# Substitutions in a nanobody against L-threonylcarbamoyladenylate synthase

One helical lysine stood out on the target, L-threonylcarbamoyladenylate synthase from Desulfurobacteriaceae. It offered the starting nanobody both a hydrocarbon stem to pack against and a charged tip for salt bridges. Every structure and every effect on binding described here was predicted by computation, not measured.

Target sequence: MQVLSKEDIEKISQILRAGELICSPTDTLFGILGNALDKEVVKKLYSVKKRDVNKPLIVLFSSIEQLVNFGVLVPLKYLNGLKKLYPAPVTVILPLSKESPFRKVFQRDNLAVRIPKDDFLQKLIKKTFPLFAPSANPQGELPAKNCKECKNYFDGVINFCIEGKVSEAPSTIVDLTGETPVLIRKGIVKFEKVLEVLSDKTT

Starting nanobody sequence: QLQLVESGGGLVQAGGSMRLSCAASGSIINILMGWHRQAPGKQRELVAAIVEQHTFLDDSVKGRFTISRDNTKNTVYLQMNSLKVEDTAVYYCARYVGGATGKAYWGQGTQVTVSS

Structure prediction before any mutation:
Amino acid sequence: MQVLSKEDIEKISQILRAGELICSPTDTLFGILGNALDKEVVKKLYSVKKRDVNKPLIVLFSSIEQLVNFGVLVPLKYLNGLKKLYPAPVTVILPLSKESPFRKVFQRDNLAVRIPKDDFLQKLIKKTFPLFAPSANPQGELPAKNCKECKNYFDGVINFCIEGKVSEAPSTIVDLTGETPVLIRKGIVKFEKVLEVLSDKTT
Amino acid sequence: QLQLVESGGGLVQAGGSMRLSCAASGSIINILMGWHRQAPGKQRELVAAIVEQHTFLDDSVKGRFTISRDNTKNTVYLQMNSLKVEDTAVYYCARYVGGATGKAYWGQGTQVTVSS
């Protein structure tokens, strides 16, 4: 497993465009990055993690404008709140328009999305594409905390890792596809804080 | 009053190539543009999409089709190579409306017929 730095962004971008997976720090846990628009890359990820194909992936975007442009629907009642919330270590589940390419890639009518609080990841997404970023561990194992632990899990199947520091807690996940927000997973940001920001109607 | 006009369809032999064009009456900069197709008796399906340099190709056409855009002509292209009989469909250009609605503008479609 070759260890890269964030300064290697051009090489990292080429690796991702080639359909490879990369272990990387994120604004939450260490994750596995790959092209979220490529079904074959998504299939490789599920195989590498030994993940149930019915468990959705979190997809990272660089901005609310980008996720909307890819056909992710932002209900009007949450738009101002999400603009104030993001970037943040909070994942929201939003509906997909019928025309979104993500419906074909993930075979779902919704998507778990985040705009990460991480300047490197935002720059990388802008240079490449929306990236999935599940935690860097096989199903049922603890998340890797560094490239050494990623190598222990994924030696011979993932060839690249970016070194860096991470949080010990995952993103908070909130479902916004229904009438009211529903907490799916506790994380770094308290659900009550997310609700407060999402109810904010100021610009 | 946005209009989308598809052109370039017709009859082609299997293994042949064809290029579809979609001319928009307004700017397509930063707009998600897509090609959908509807075969007889089937539902309309997304074939390809583009926003800026980011592209998607359905597995059924990956490696054979290419989507591109010319922002100065407000035109999106679908280059179709190694055509198969199962590619026979009406091909529709779509321009997605950003924001909360998720609505799209559609062209009238262009027929592509691939003969054996």
């Amino acid at each position: 497993m070759q260890v890269l730095s964030k300064e290697d962004i051009e090489k990292i971008s080429q690796i991702l465009r080639a359909g490879e997976l990369i272990c990387s720090p994120t604004d939450t846990l260490f994750g596995i990055l790959g092209n979220a628009l490529d079904k074959e890359v998504v299939k490789k990820l599920y195989s590498v993690k030994k993940r149930d194909v019915n468990k959705p992936l979190i997809v990272l975007f660089s901005s609310i404008e980008q996720l909307v442009n890819f056909g992710v629907l932002v209900p009007l009642k949450y738009l101002n709140g999400l603009k104030k919330l993001y970037p943040a270590p909070v994942t929201v589940i939003l509906p997909l328009s019928k025309e979104s390419p993500f419906r074909k890639v993930f075979q779902r009518d919704n998507l778990a999305v985040r705009i990460p609080k991480d300047d490197f990841l935002q720059k990388l997404i802008k240079k490449t594409f929306p990236l999935f970023a599940p935690s860097a561990n096989p199903q049922g194992e603890l998340p890797a905390k560094n490239c050494k632990e990623c190598k222990n899990y994924f030696d011979g199947v993932i060839n690249f890792c970016i070194e860096g520091k991470v949080s010990e807690a995952p993103s908070t996940i909130v479902d916004l596809t229904g009438e009211t927000p529903v907490l799916i997973r506790k994380g770094i940001v308290k659900f009550e804080k997310v609700l407060e920001v999402l109810s904010d109607k100021t610009t | 009053q946005l209009q989308l006009v598809e052109s370039g369809g017709g009859l082609v032999q299997a293994g042949g190539s064809m290029r579809l064009s979609c001319a928009a009456s307004g700017s397509i900069i930063n707009i998600l543009m897509g090609w959908h197709r509807q075969a007889p008796g089937k539902q309309r399906e997304l074939v390809a999409a583009i926003v800026e340099q980011h592209t998607f190709l359905d597995d059924s056409v990956k490696g054979r089709f290419t989507i591109s855009r010319d922002n100065t002509k407000n035109t999106v292209y679908l280059q179709m190579n190694s055509l198969k009989v199962e590619d026979t469909a009406v091909y529709y250009c779509a321009r997605y409306v950003g924001g909360a609605t998720g609505k799209a503008y559609w062209g009238q479609g262009t027929q592509v017929t691939v003969s054996s």

That lysine was target Lys104, with numbering running sequentially along each chain instead of following an antibody scheme. All substitutions were made in the binder. Each variant was built from and compared with the reference, meaning the best design so far.

## Leu32Val, Val51Tyr and Phe56Glu

In CDR1, Leu32 rested on target Phe70. In CDR2, Val51 met target Asn69 and Phe70, while Phe56 lay against target Pro101, Lys104 and Val105. Replacing all three was expected to reduce affinity greatly. No reliable pose emerged. Putting a charge on a largely nonpolar patch may have been costly, but the substitutions could not be separated.

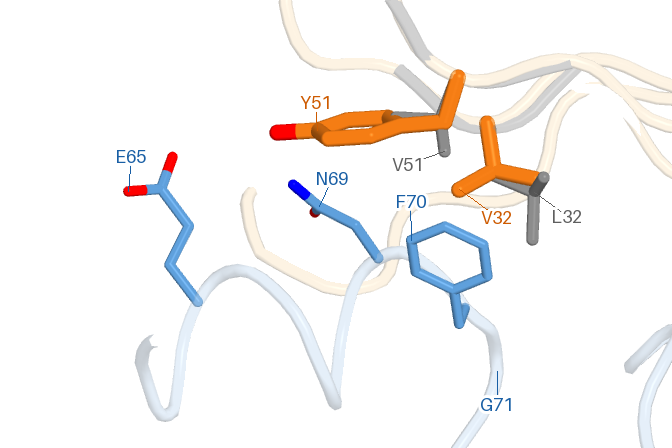
Val51Tyr and Leu32Val are overlaid on the reference pose near target Asn69 and Phe70, with old side chains gray, new ones orange and target residues blue. Here and below, any dashes link polar atoms that lie close in one sampled model; the discussion ignores those that don't recur across predictions.

## Thr55Ala, Tyr96Ile and Ala100His

Thr55 of CDR2 grazed target Leu37. In CDR3, Tyr96 packed against target Glu99, and Ala100 brushed the target loop around Pro75. The variant was computed to be unfavorable. It could not be placed on the target with confidence, so no contacts explained the result.

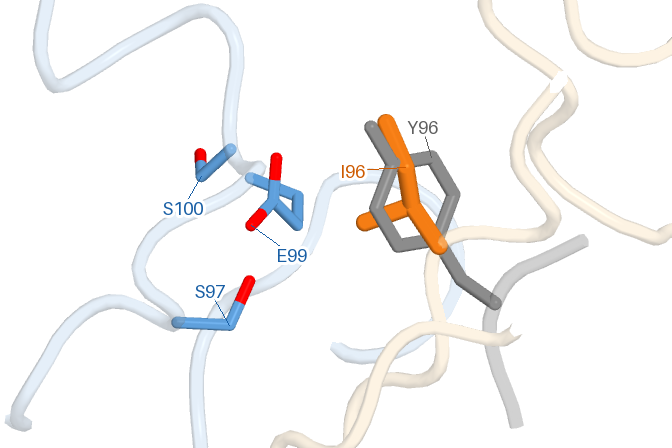
Tyr96Ile is shown beside target Ser97, Glu99 and Ser100.

## Phe56Tyr

This substitution added a hydroxyl to the ring lying on target Pro101, Lys104 and Val105. It was expected to reduce affinity sharply, and the modelled pose became uncertain. The hydroxyl may have lacked a suitable partner in this background.

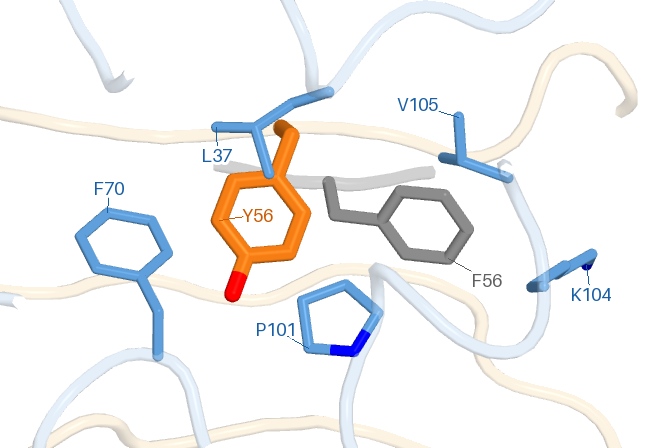
Phe56Tyr is shown among target Leu37, Phe70, Pro101, Lys104 and Val105.

## Ile31Asn, His54Gln and Ala100Ser

Ile31 of CDR1 had no steady target contact, and Ala100 only skimmed the target loop around Pro75. His54 of CDR2 packed against target Phe70 and Phe129 and hydrogen-bonded to the backbone of target Thr128. Together the substitutions were expected to enhance affinity greatly, and the variant became the reference.

Gln54 kept the backbone bond while packing against target Leu37 and Phe129. Ser100 settled onto target Pro75 and Leu76, and binder Leu46 gained a backbone hydrogen bond to target Lys104. Asn31 still made no steady contact. A flexible amide and a small polar side chain plausibly fitted their sites better, though neither was tested alone.

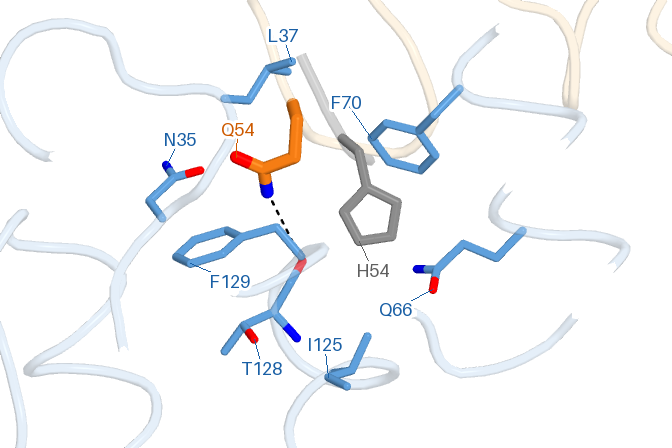
His54Gln is shown with target Leu37, Gln66, Phe70, Thr128 and Phe129.

## Ala104Ser

The binder's Ala104, in CDR3, lay against target Glu99. Serine there was computed to be favorable and was carried forward.

The packing persisted, and the contact changes came elsewhere. Binder Gln54 gained a hydrogen bond to target Gln66 and packing with target Thr128, and binder Gly99 formed a backbone-to-backbone hydrogen bond with target Val74. Binder Asp59 lost its salt bridge to target Lys39. A hydroxyl suits a neighboring carboxylate and may have helped the loops settle.

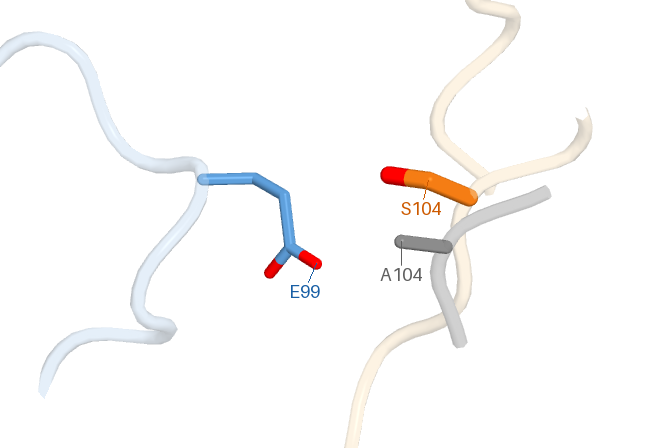
Ala104Ser is shown next to target Glu99.

## Tyr96Thr, Gly99Lys and Ser100Gly

By now Tyr96 covered target Gly71, Ser97 and Glu99 and hydrogen-bonded to that serine. Gly99 paired with target Val74, and Ser100 rested on target Pro75 and Leu76. This set of CDR3 substitutions was computed to be strongly unfavorable.

All three new residues made only glancing contact, and binder Gln54 lost its bond to target Gln66. Binder His36 and Trp106 came against target Glu99, apparently without making up for the loosened CDR3.

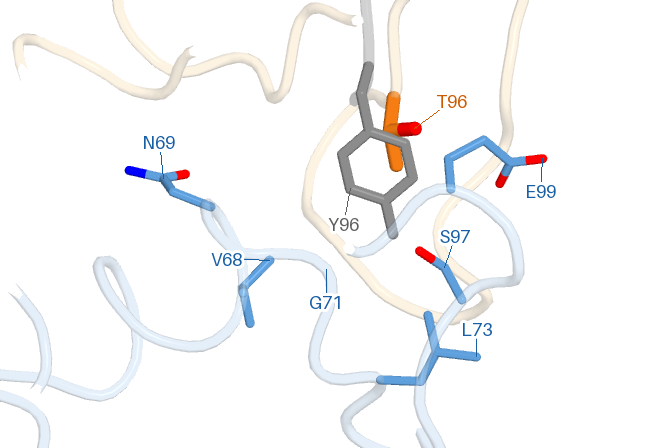
Tyr96Thr is shown near target Gly71, Ser97 and Glu99.

## Asp58Leu

Asp58 of CDR2 packed against target Lys104 and formed a salt bridge with it. Leucine, similar in size but uncharged, was expected to reduce affinity by a wide margin.

Leu58 scarcely reached the lysine, and binder Ser100 and Ser104 lost packing as well. Binder Asp59 regained its bridge to target Lys39, but this did not compensate, suggesting that the charge pair at position 58 helped seat the whole binder.

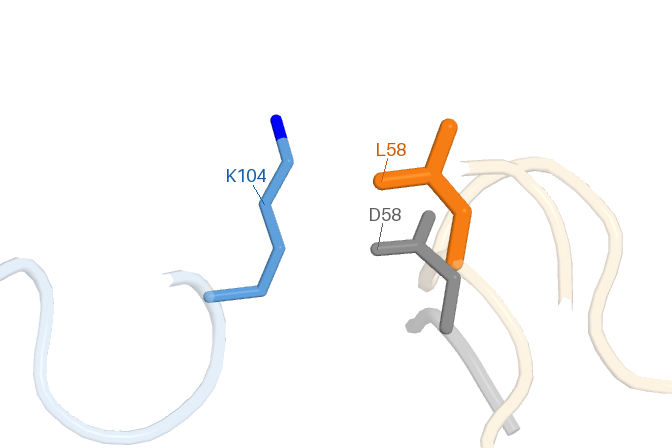
Asp58Leu is shown facing target Lys104.

## Val51Met

Val51 sat on target Asn69 and Phe70. Lengthening it to methionine was expected to leave affinity about unchanged, and the reference kept valine.

Met51 touched the same residues. New contacts elsewhere, including binder Leu32 with target Phe70 and binder Asp59 with target Lys43, brought no net benefit. The site seemed to tolerate a flexible nonpolar chain without rewarding the extra length.

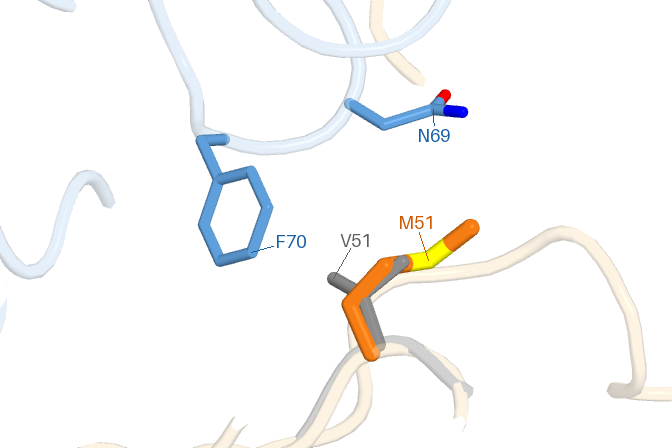
Val51Met is shown with target Asn69 and Phe70.

## Phe56Tyr in the updated reference

Phe56 still lay on target Pro101, Lys104 and Val105 when tyrosine was tried again. The substitution was computed to be strongly unfavorable.

Tyr56 kept those contacts, but the hydrogen bonds to target Gln66 and Val74 disappeared, as did the packing of binder Asp58 against target Lys104. In this background, accommodating the hydroxyl may have shifted the binder.

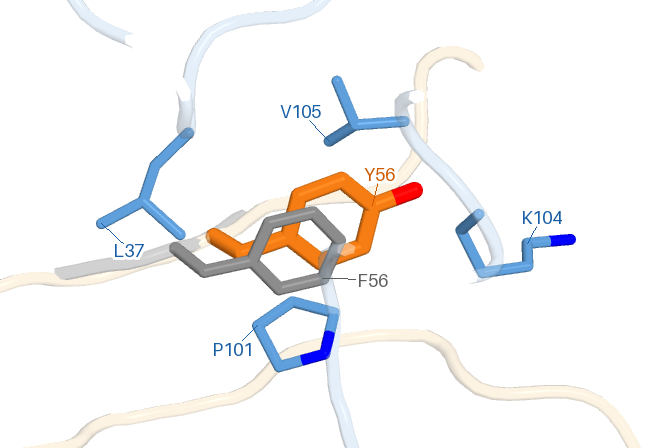
Phe56Tyr is shown against target Leu37, Pro101, Lys104 and Val105.

## Gly98Tyr

Gly98 of CDR3 lightly touched target Val68. A tyrosine in its place was expected to reduce affinity greatly.

The ring packed against that valine, but binder Gly99 lost its bond to target Val74, and binder Ser100 left target Pro75. Added bulk or the loss of glycine's backbone freedom probably displaced the loop.

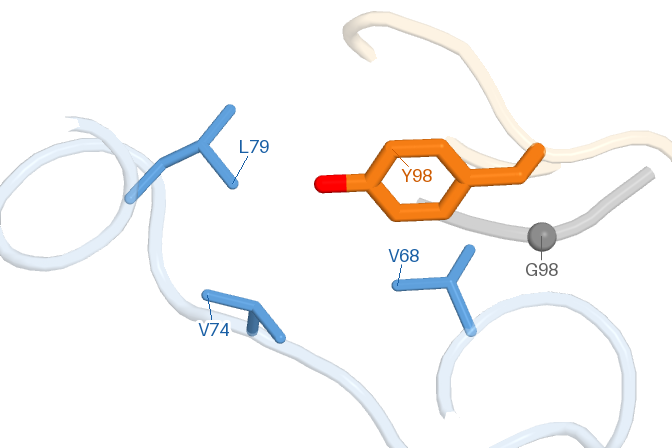
Gly98Tyr is shown near target Val68, Val74 and Leu79.

## Asn30Lys, Gly99Leu and Gly102Phe

Asn30 of CDR1 grazed target Asn69, while in CDR3 Gly99 bonded to target Val74 and Gly102 brushed target Leu73. The combination was computed to be highly unfavorable.

Each new residue nevertheless gained contacts. Lys30 made a backbone hydrogen bond to target Asn69, Leu99 kept its bond and reached target Val68 and Leu79, and Phe102 covered target Gly71, Ser97 and Glu99. However, binder Tyr96 lost target Gly71 and Ser97, and binder Ser100 lost target Pro75. The new ring may have competed with Tyr96 for the same surface.

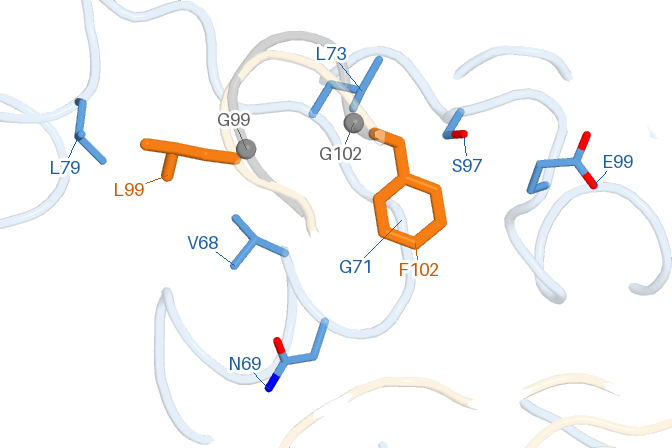
Gly99Leu and Gly102Phe are shown with target Val68, Gly71, Leu79, Ser97 and Glu99.

## Gln54Tyr, Phe56Tyr and Gly99Leu

Gln54 bonded to target Gln66 and packed against target Phe70, Thr128 and Phe129. Phe56 occupied the patch around target Lys104, and Gly99 paired with target Val74. Changing all three was expected to reduce affinity sharply.

Both tyrosines packed against the target, but the bonds to target Gln66 and Val74 were gone, and Leu99 merely grazed target Val68. Aromatic packing seemed a poor replacement for directional hydrogen bonds.

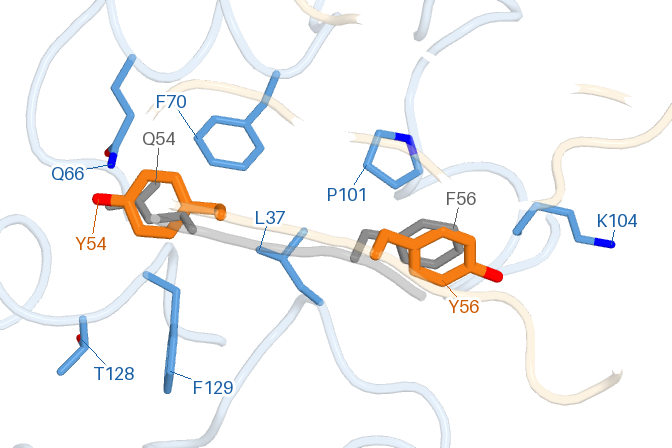
Gln54Tyr and Phe56Tyr are shown among target Gln66, Phe70, Pro101, Lys104 and Phe129.

## Val51Leu, Gln54Trp and Tyr96His

Val51 and Gln54 both touched target Phe70, with the glutamine also bonding to target Gln66, and Tyr96 covered target Gly71, Ser97 and Glu99. This variant was computed to be strongly unfavorable and yielded no dependable pose. Tryptophan may have been too large for position 54, but no contacts were available to confirm this.

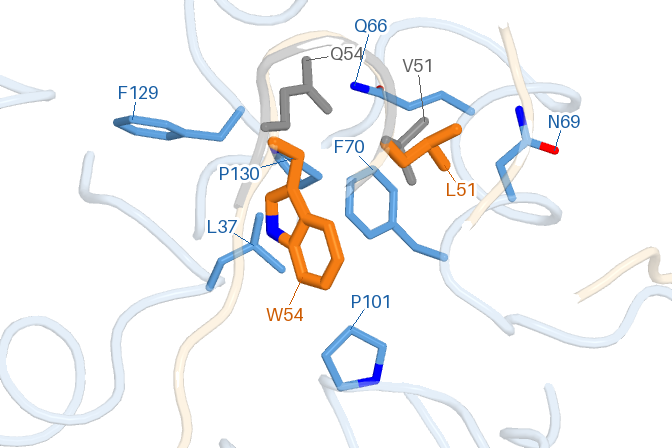
Gln54Trp and Val51Leu are overlaid on the reference pose near target Gln66, Asn69, Phe70 and Phe129.

## Phe56Trp

Here the ring lying on target Pro101, Lys104 and Val105 was enlarged. The substitution was expected to reduce affinity, though less severely than tyrosine alone.

Trp56 kept the old contacts, packed against target Leu37 and hydrogen-bonded to its backbone. Meanwhile, binder Gln54 lost its bond to target Gln66 and its packing with target Thr128, and binder Asp58 lost packing with target Lys104. The indole apparently fitted at its neighbors' expense.

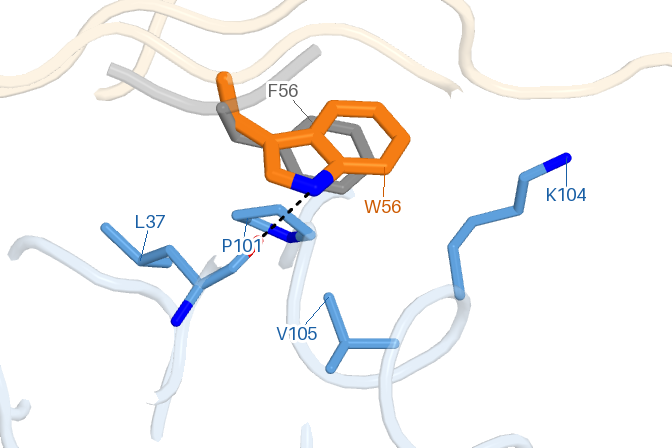
Phe56Trp is shown beside target Leu37, Pro101, Lys104 and Val105.

## Val51Gln, Tyr96Glu and Gly98Val

Val51 met target Asn69 and Phe70, Tyr96 lay across target Gly71, Ser97 and Glu99, and Gly98 skimmed target Val68. Their joint replacement was computed to be highly unfavorable, and the binder's placement was uncertain. Repulsion between binder Glu96 and target Glu99 was one possible cause, and a stiffer CDR3 another.

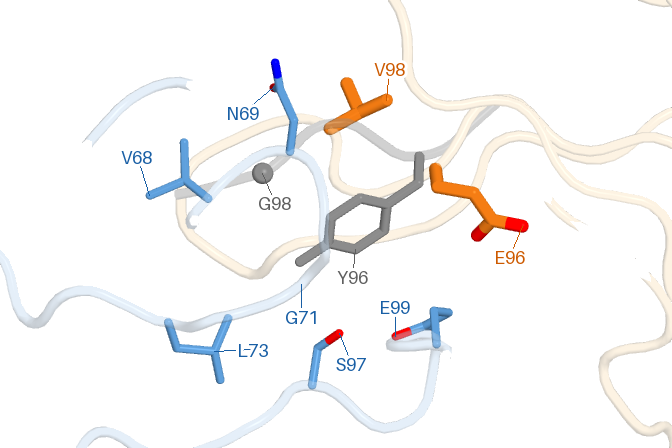
Tyr96Glu and Gly98Val are overlaid on the reference pose near target Val68, Gly71, Ser97 and Glu99.

## Gln54His, Ser100Ala and Ser104Ala

These substitutions restored the starting residues where the binder met target Gln66 and Phe129, Pro75 and Leu76, and Glu99, respectively. The variant was expected to reduce affinity.

His54 bonded to the backbone of target Thr128 but not to target Gln66. Ala100 held only target Leu76, Ala104 stayed on target Glu99, and the bond to target Val74 vanished. Because Asn31 remained, the result indicated that the three reverted positions mattered as a group.

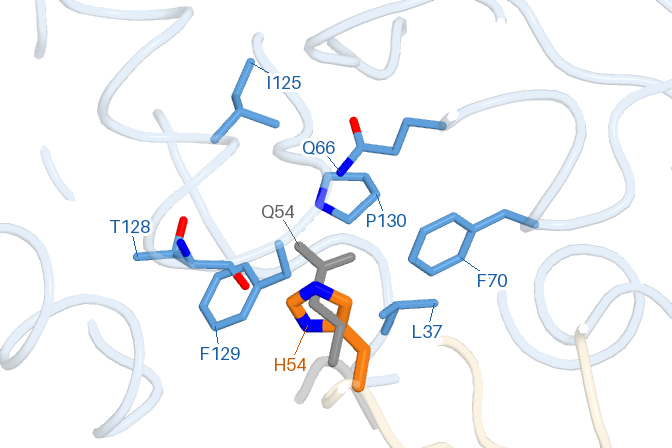
Gln54His is shown with target Gln66, Phe70, Thr128 and Phe129.

## Thr55Tyr, Phe56Tyr and Tyr96Phe

Thr55 grazed target Leu37, and Phe56 lay on target Pro101, Lys104 and Val105. Tyr96 covered target Gly71, Ser97 and Glu99, bonding to the serine. The combination was computed to be favorable and became the reference.

Tyr55 remained peripheral, and Tyr56 and Phe96 kept their predecessors' packing. The bond to target Ser97 was lost, as was the packing of binder Asp58 against target Lys104, although their salt bridge survived. These contacts did not explain the gain. Since Phe56Tyr alone had been strongly unfavorable, one or both companions presumably offset its cost or changed how it fitted.

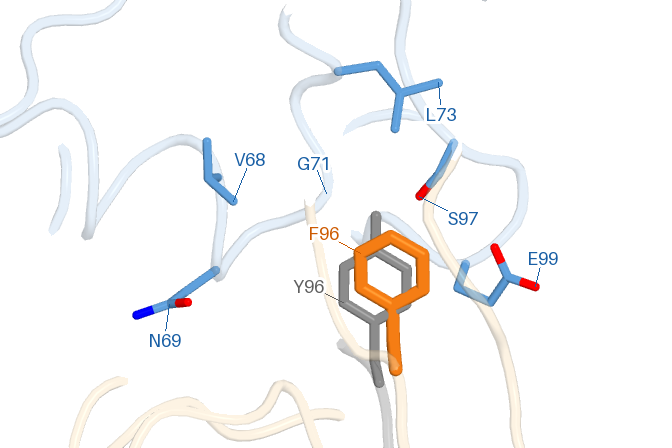
Tyr96Phe is shown against target Gly71, Ser97 and Glu99.

## Asp58Arg, Ser100Arg and Ser104Thr

Asp58 paired with target Lys104, Ser100 rested on target Pro75 and Leu76, and Ser104 now hydrogen-bonded to target Glu99. The variant was expected to reduce affinity greatly and gave no trustworthy pose. Arg58 probably repelled the lysine, and Arg100 may have crowded the target loop, but neither effect was isolated.

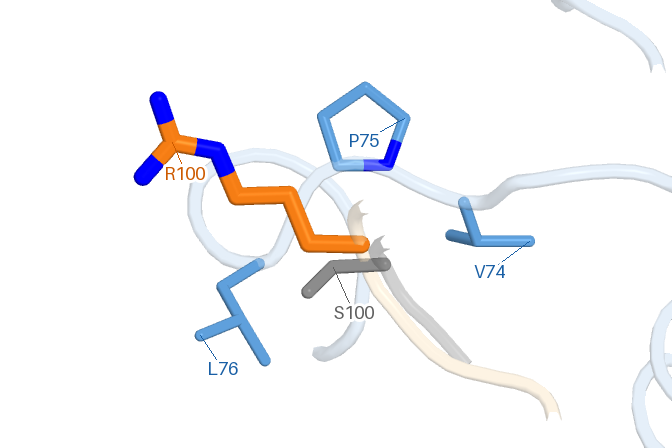
Ser100Arg is shown beside target Val74, Pro75 and Leu76.

## The final design

The best design overall carried Ile31Asn, His54Gln, Thr55Tyr, Phe56Tyr, Tyr96Phe, Ala100Ser and Ala104Ser. Together they were expected to enhance affinity greatly over the start, and the interface was predicted with confidence.

Final sequence: QLQLVESGGGLVQAGGSMRLSCAASGSIINNLMGWHRQAPGKQRELVAAIVEQQYYLDDSVKGRFTISRDNTKNTVYLQMNSLKVEDTAVYYCARFVGGSTGKSYWGQGTQVTVSS

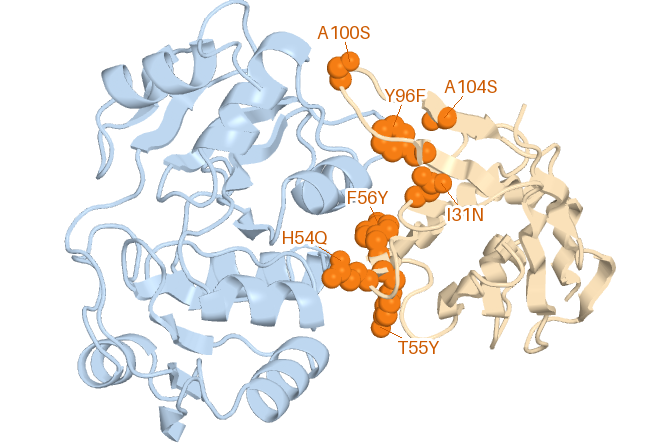
The final complex is shown with the target pale blue, the binder pale orange and the side chains that differ from the start as orange spheres.

## What this target wanted from a binder

In CDR2, the predictions favored aspartate at 58 to pair with target Lys104 and an aromatic ring at 56 over target Pro101, Lys104 and Val105. Phenylalanine was preferred there in single substitutions, and tyrosine succeeded only alongside Tyr55 and Phe96. Position 51 accepted valine or methionine. Glutamine suited position 54, where it finally bonded to target Gln66 and the backbones of target Ile125 and Thr128.

In CDR3, the predictions favored a six-membered aromatic ring at 96, glycines at 98 and 99 to preserve the backbone pairing with target Val74, and serines at 100 and 104, facing target Pro75 and Glu99 respectively.

They disfavored removing the negative charge at 58 and, mostly in combined substitutions, adding bulk to the CDR3 tip or position 54, or putting aliphatic or acidic residues in place of the rings. New packing was generally computed to be a poor trade when it displaced existing hydrogen bonds.